User: A phenylalanine on a strand sits amid the site where a nanobody meets my target, a PIN-like domain-containing protein from Thiothrix.

Target: METPKRTNYILVDFENTQAIDLALIKNKPVVVILLIGEKQKHLPVTLVRQLLEFPDKVRLIESAGSGKNALDFILACQVGQLSQQDPAGFYHIVSKDKGFDPLVAHLKQQKIFAARHDAFAQIPLFVDQRTVSSNDKIQLLTEYFTKHAKNRPAKRTSLIAYINAVFAKQLPESEVLGLVQVLEQRKLITFNNHDKVSYCL

Starting binder: QVQLVESGGGLVQPGRSLRLSCAASGYTIIGVPIAWYRQAPGKQRELVASIYDEDQIQYADSVKGRFTISRDNGKNTVYLQMNSLKPEDTAVYYCNVDGLDYWGQGTQVTVSS

Reply: Every structure and outcome here is a model's prediction, plausible but untested by experiment. Each step is compared with the parent sequence, the best design so far.

User: Judge E54Q/Q56D: does binding drop?

Reply: Yes, predicted binding drops. Binder Asp56 gains a salt bridge to target Lys108 but loses glutamine's hydrogen bond to the target's Ala114 backbone, while binder position 54 leaves target Lys150. Neither change can be blamed alone.

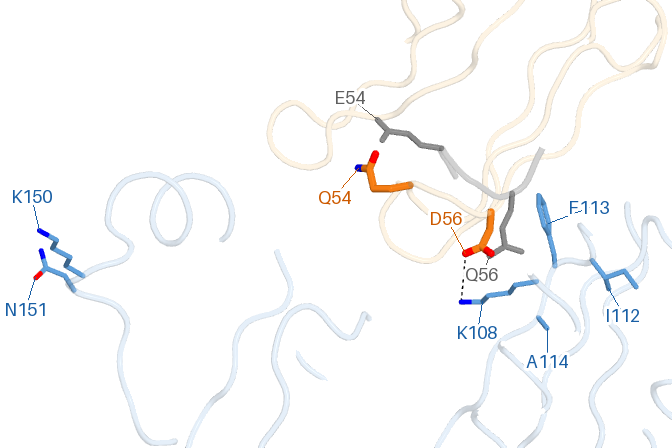
E54Q/Q56D near target Lys108, Ala114 and Lys150, with old side chains gray, new ones orange and target residues blue. Throughout, dashed lines are the polar contacts of just the one model drawn; the text follows the consensus of the predictions, so the two can differ.

User: Could D98R give a tighter hold?

Reply: No, a far looser hold is predicted. Binder Asp98 forms a salt bridge with target Arg6, and the variant has no reliable placement, plausibly because two positive charges would meet.

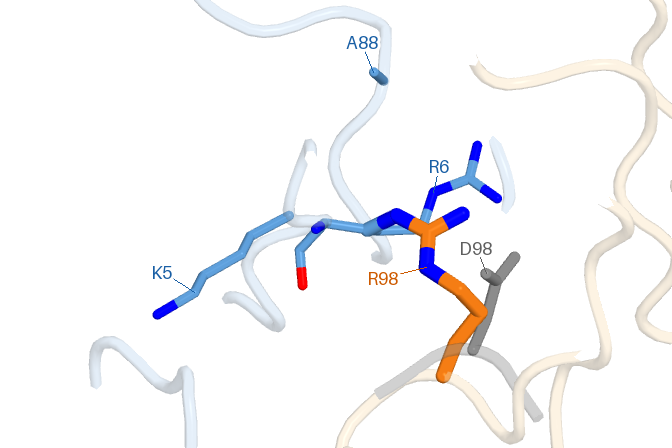
D98R beside target Lys5 and Arg6.

User: True or false: Q56H boosts affinity.

Reply: False; modelled affinity goes down. Histidine still touches target Lys108 and Phe113 but, like aspartate, misses the Ala114 backbone, suggesting that this hydrogen bond matters.

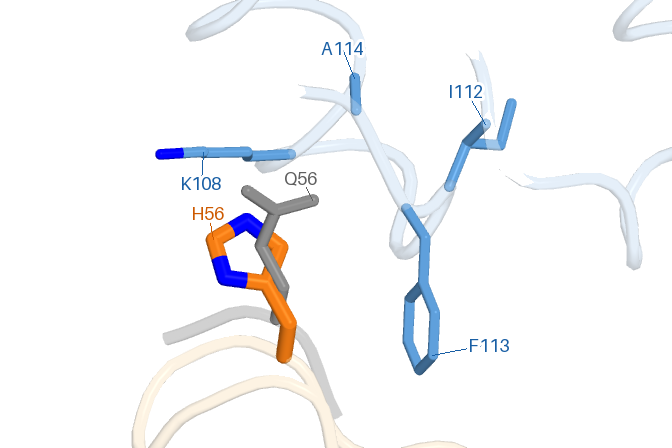
Q56H beside target Lys108, Phe113 and Ala114.

User: What do you expect Y27E/S50N to do to binding?

Reply: I expect it to weaken. Binder Glu27 comes near the likewise negative target Asp128, and binder Asn50 lacks serine's hydrogen bond to target Arg6. Either could be costly.

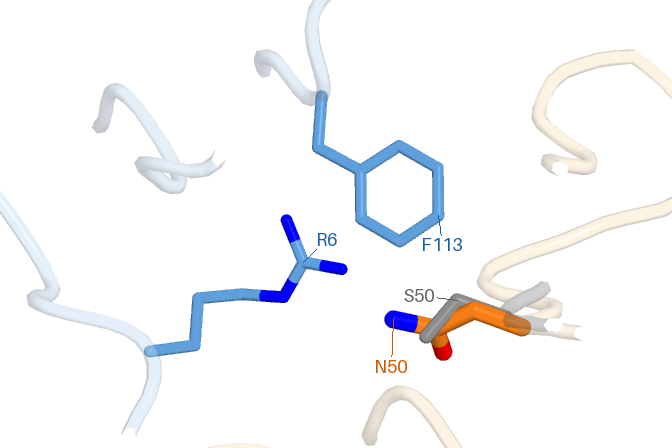
S50N beside target Arg6 and Phe113.

User: How does T28D affect the favourability of binding?

Reply: It is predicted to stay about level. The binder shifts, its residue 28 trading target Gln129 and Val166 for a salt bridge with Arg186, while binder Ile30 loses target Tyr144 and Tyr162. Gains and losses may cancel, and the change is not kept.

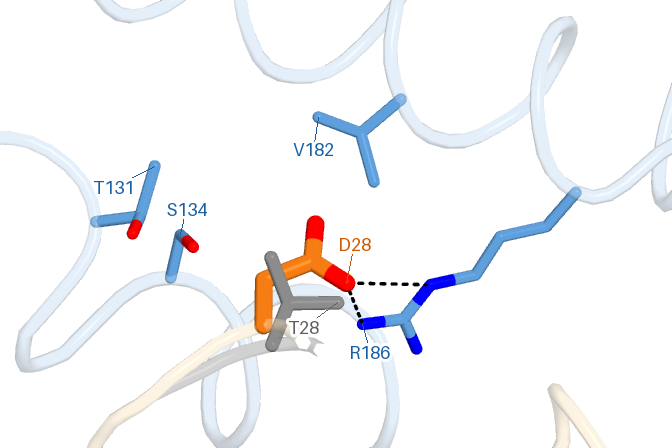
T28D near target Arg186, with the old binder laid onto the new pose.

User: Does Y52G/Q58N lose or gain affinity?

Reply: It loses heavily in the prediction, with no dependable pose. In the parent sequence, binder Tyr52 rests against target Phe90, Phe113 and Ala115, and binder Gln58 hydrogen-bonds to target Arg6 and the Lys111 backbone. Removing the ring, shortening the amide side chain, or both could be responsible.

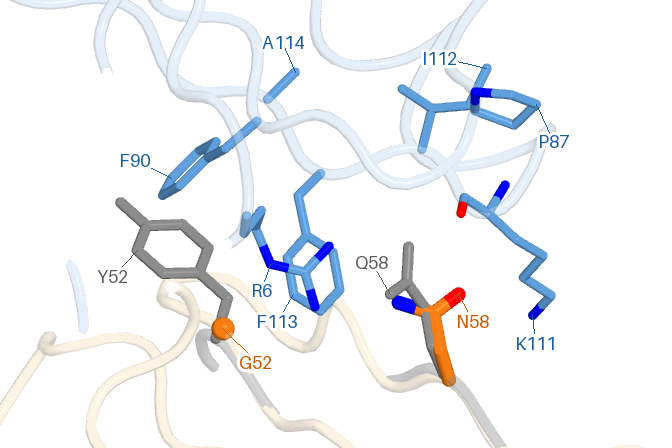
Y52G/Q58N laid onto the earlier pose, near target Arg6, Phe90 and Phe113.

User: Judge Y27R/D55I: does binding drop?

Reply: Yes, computed binding drops. Neither position makes much contact before or after, so the cause is unclear, though binder Ile30 loses target Tyr162, Val166 and its hydrogen bond to Tyr144.

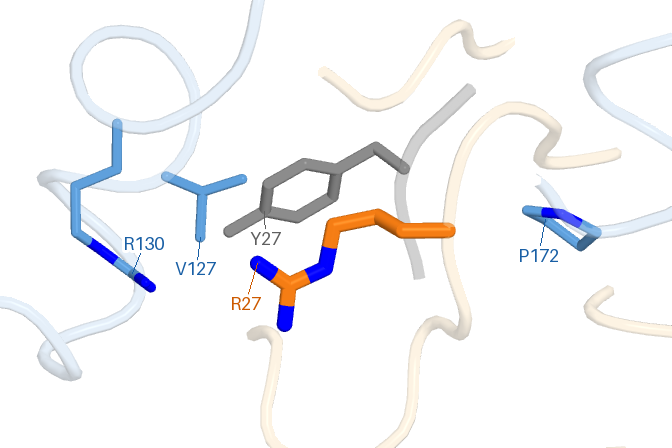
Y27R near target Val127 and Arg130, with the old binder laid onto the new pose.

User: Could P33L give a tighter hold?

Reply: Yes, a tighter hold is predicted. Leucine retains proline's contacts with target Phe90 and Phe113 and also reaches Arg6, probably filling the space beside the rings better. Binder Asp98 adds a hydrogen bond to target Asn8. P33L joins the parent sequence.

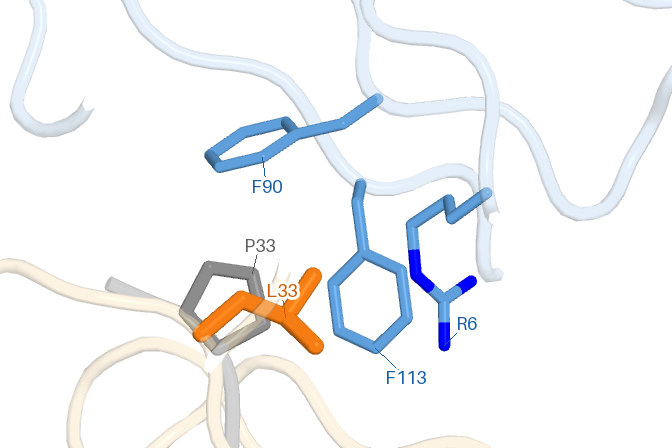
P33L beside target Arg6, Phe90 and Phe113.

User: True or false: L33S boosts affinity.

Reply: False; predicted affinity falls sharply. Serine keeps target Phe90 but loses Arg6 and Phe113, and seems too small and polar for this patch.

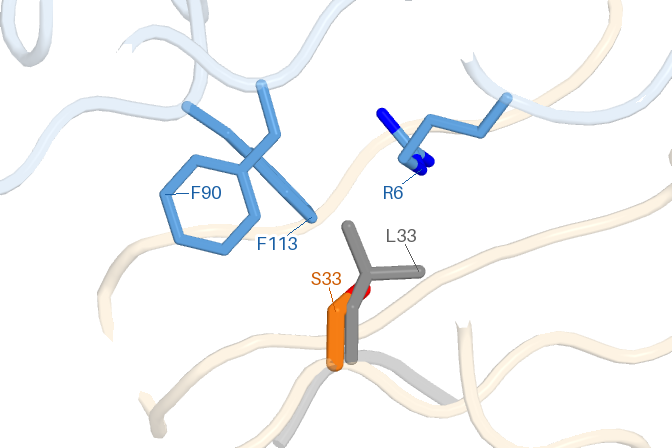
L33S beside target Arg6, Phe90 and Phe113.

User: What do you expect from Y52N?

Reply: I expect much weaker binding. Without the ring against target Phe90, Phe113 and Ala115, the binder finds no convincing placement. This step isolates binder Tyr52 as important.

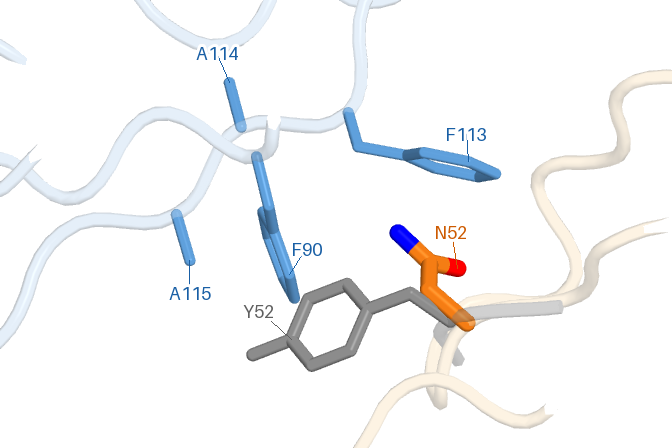
Y52N beside target Phe90, Phe113 and Ala115.

User: How does T28I affect the favourability of binding?

Reply: It is essentially unaffected in the model. Binder Thr28 has no stable partner in this parent sequence. Isoleucine touches target Asn135 and bonds through its backbone to Gln129 in a shifted pose, without evident benefit, so threonine stays.

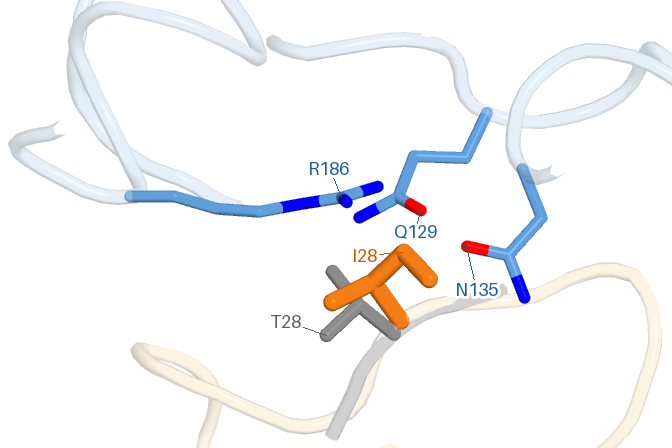
T28I near target Gln129 and Asn135, with the old binder laid onto the new pose.

User: Does V32N/L100R lose or gain affinity?

Reply: It gains predicted affinity. Binder Leu100 has no lasting contact, whereas arginine hydrogen-bonds to the backbone of target Pro124, Leu125 and Val127, as suits a donor-rich group facing carbonyls. Binder Asn32 only grazes Pro124, which valine leans on. The contacts point to arginine, but no step separates the changes, and both carry forward.

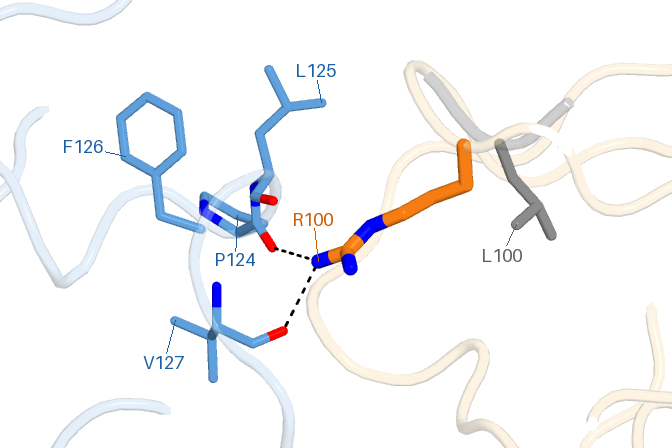
L100R beside target Pro124, Leu125 and Val127.

User: Judge Y52H: does binding drop?

Reply: Yes, modelled binding drops. Histidine keeps target Phe90 and Phe113 but loses Ala115 and His148. A smaller ring apparently does part of tyrosine's job, and more of it than asparagine does.

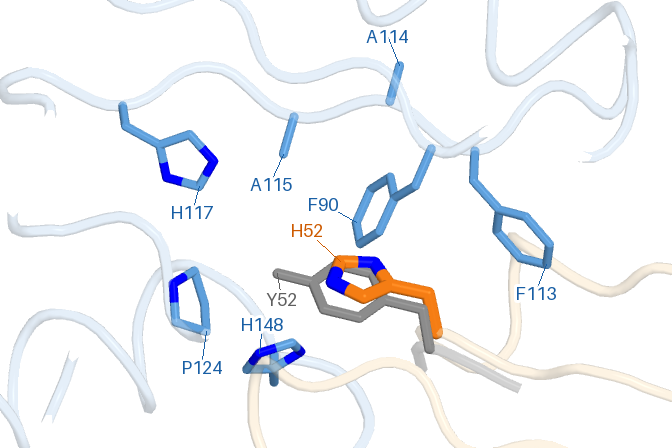
Y52H near target Phe90, Phe113, Ala115 and His148.

User: Could D98H give a tighter hold?

Reply: No, the computed hold is far looser. Histidine still hydrogen-bonds to target Asn8 and touches Arg6, but the salt bridge is gone. Together with D98R, this suggests that the negative charge is what counts.

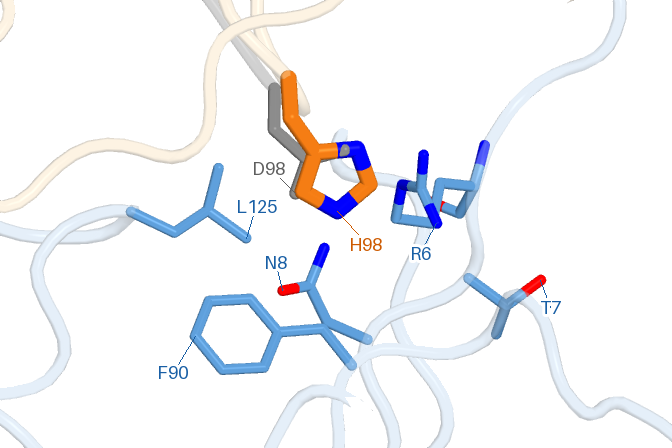
D98H beside target Arg6 and Asn8.

User: True or false: D53Y boosts affinity.

Reply: True, predicted affinity goes up. Binder Asp53 merely brushes target His148 and Asn151, whereas tyrosine lies against Lys147 and His148, probably burying more surface. The binder's first loop also gains contacts with target Gln129 and Arg130. The change is kept.

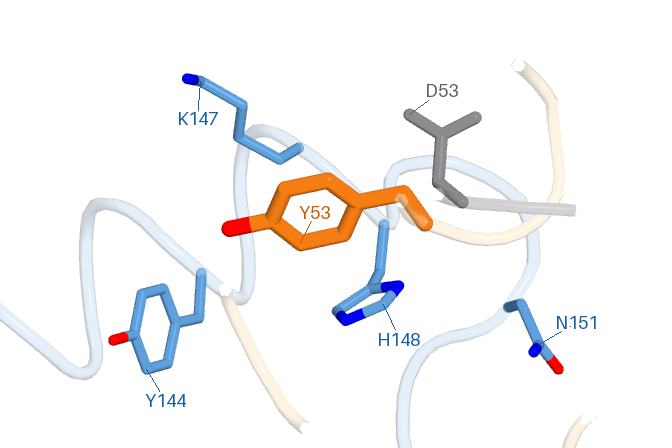
D53Y beside target Lys147 and His148.

User: What do you expect T28V to do to binding?

Reply: I expect it to weaken. Binder Thr28 now hydrogen-bonds to the backbone of target Ala165, which valine's side chain cannot do. Valine adds contact with target Phe167, but binder Gly26 and Tyr27 lose target Arg130. The hydroxyl may steady this loop arrangement, although earlier parent sequences tolerate its loss.

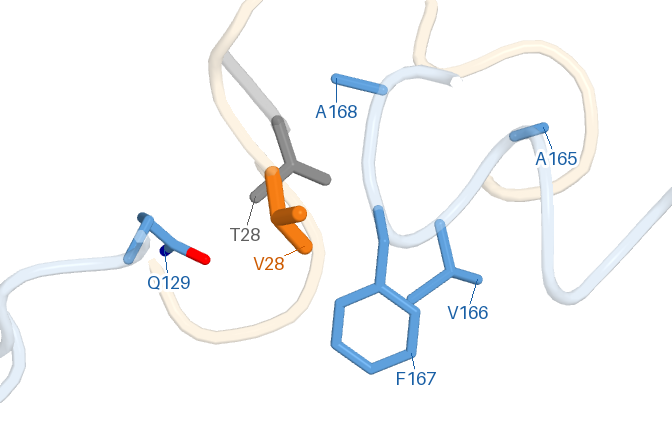
T28V beside target Gln129, Ala165 and Phe167.

User: How does E54I affect the favourability of binding?

Reply: It goes down steeply in the prediction. Binder Glu54 now hydrogen-bonds to target His148 and Asn151, while isoleucine only skims Asn151. These polar partners seem to need a hydrogen-bonding side chain.

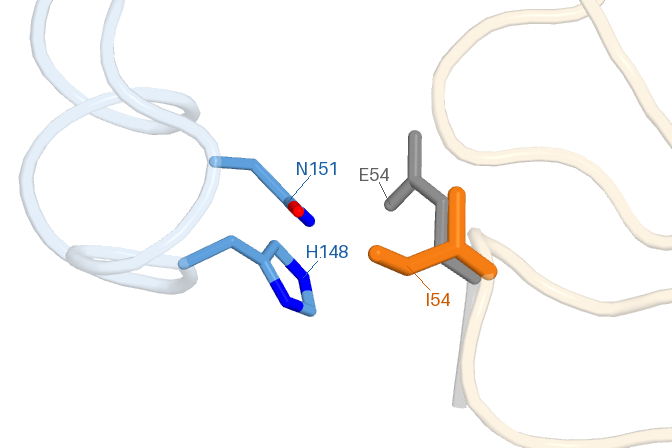
E54I beside target His148 and Asn151.

User: Which design comes out best, and what does this target want?

Reply: The best carries V32N/P33L/D53Y/L100R and is predicted to bind far better than the start, with a confidently modelled interface.

Final binder: QVQLVESGGGLVQPGRSLRLSCAASGYTIIGNLIAWYRQAPGKQRELVASIYYEDQIQYADSVKGRFTISRDNGKNTVYLQMNSLKPEDTAVYYCNVDGRDYWGQGTQVTVSS

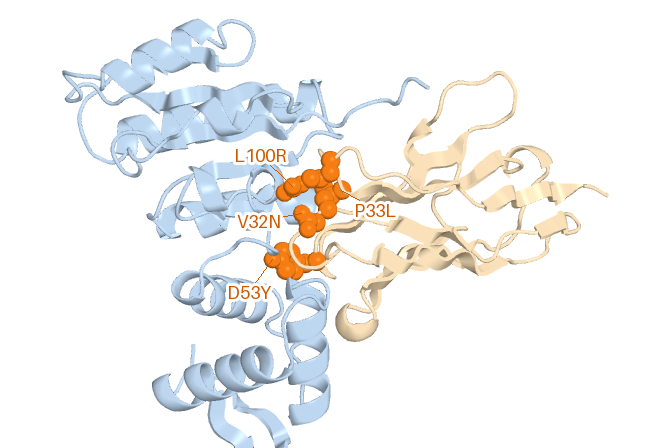
The final complex, with the target pale blue, the binder pale orange and side chains that differ from the start as orange spheres.

The predictions favor covering target Phe90 and Phe113 with a sizeable hydrophobic side chain at binder position 33 and a large aromatic at 52, alongside an aspartate at 98 to pair with target Arg6. Around that core, they favor binder Tyr53 against target Lys147 and His148, binder Glu54 bonding to target His148 and Asn151, and hydrogen-bond partners for the target's backbone: binder Gln56, Thr28 in the final arrangement, and Arg100, seen only together with Asn32.

They disfavor small polar side chains at binder positions 33 and 52, removing or reversing the charge at 98, and a hydrophobic replacement at 54. A new salt bridge is no guarantee of improvement when existing contacts are lost along with it.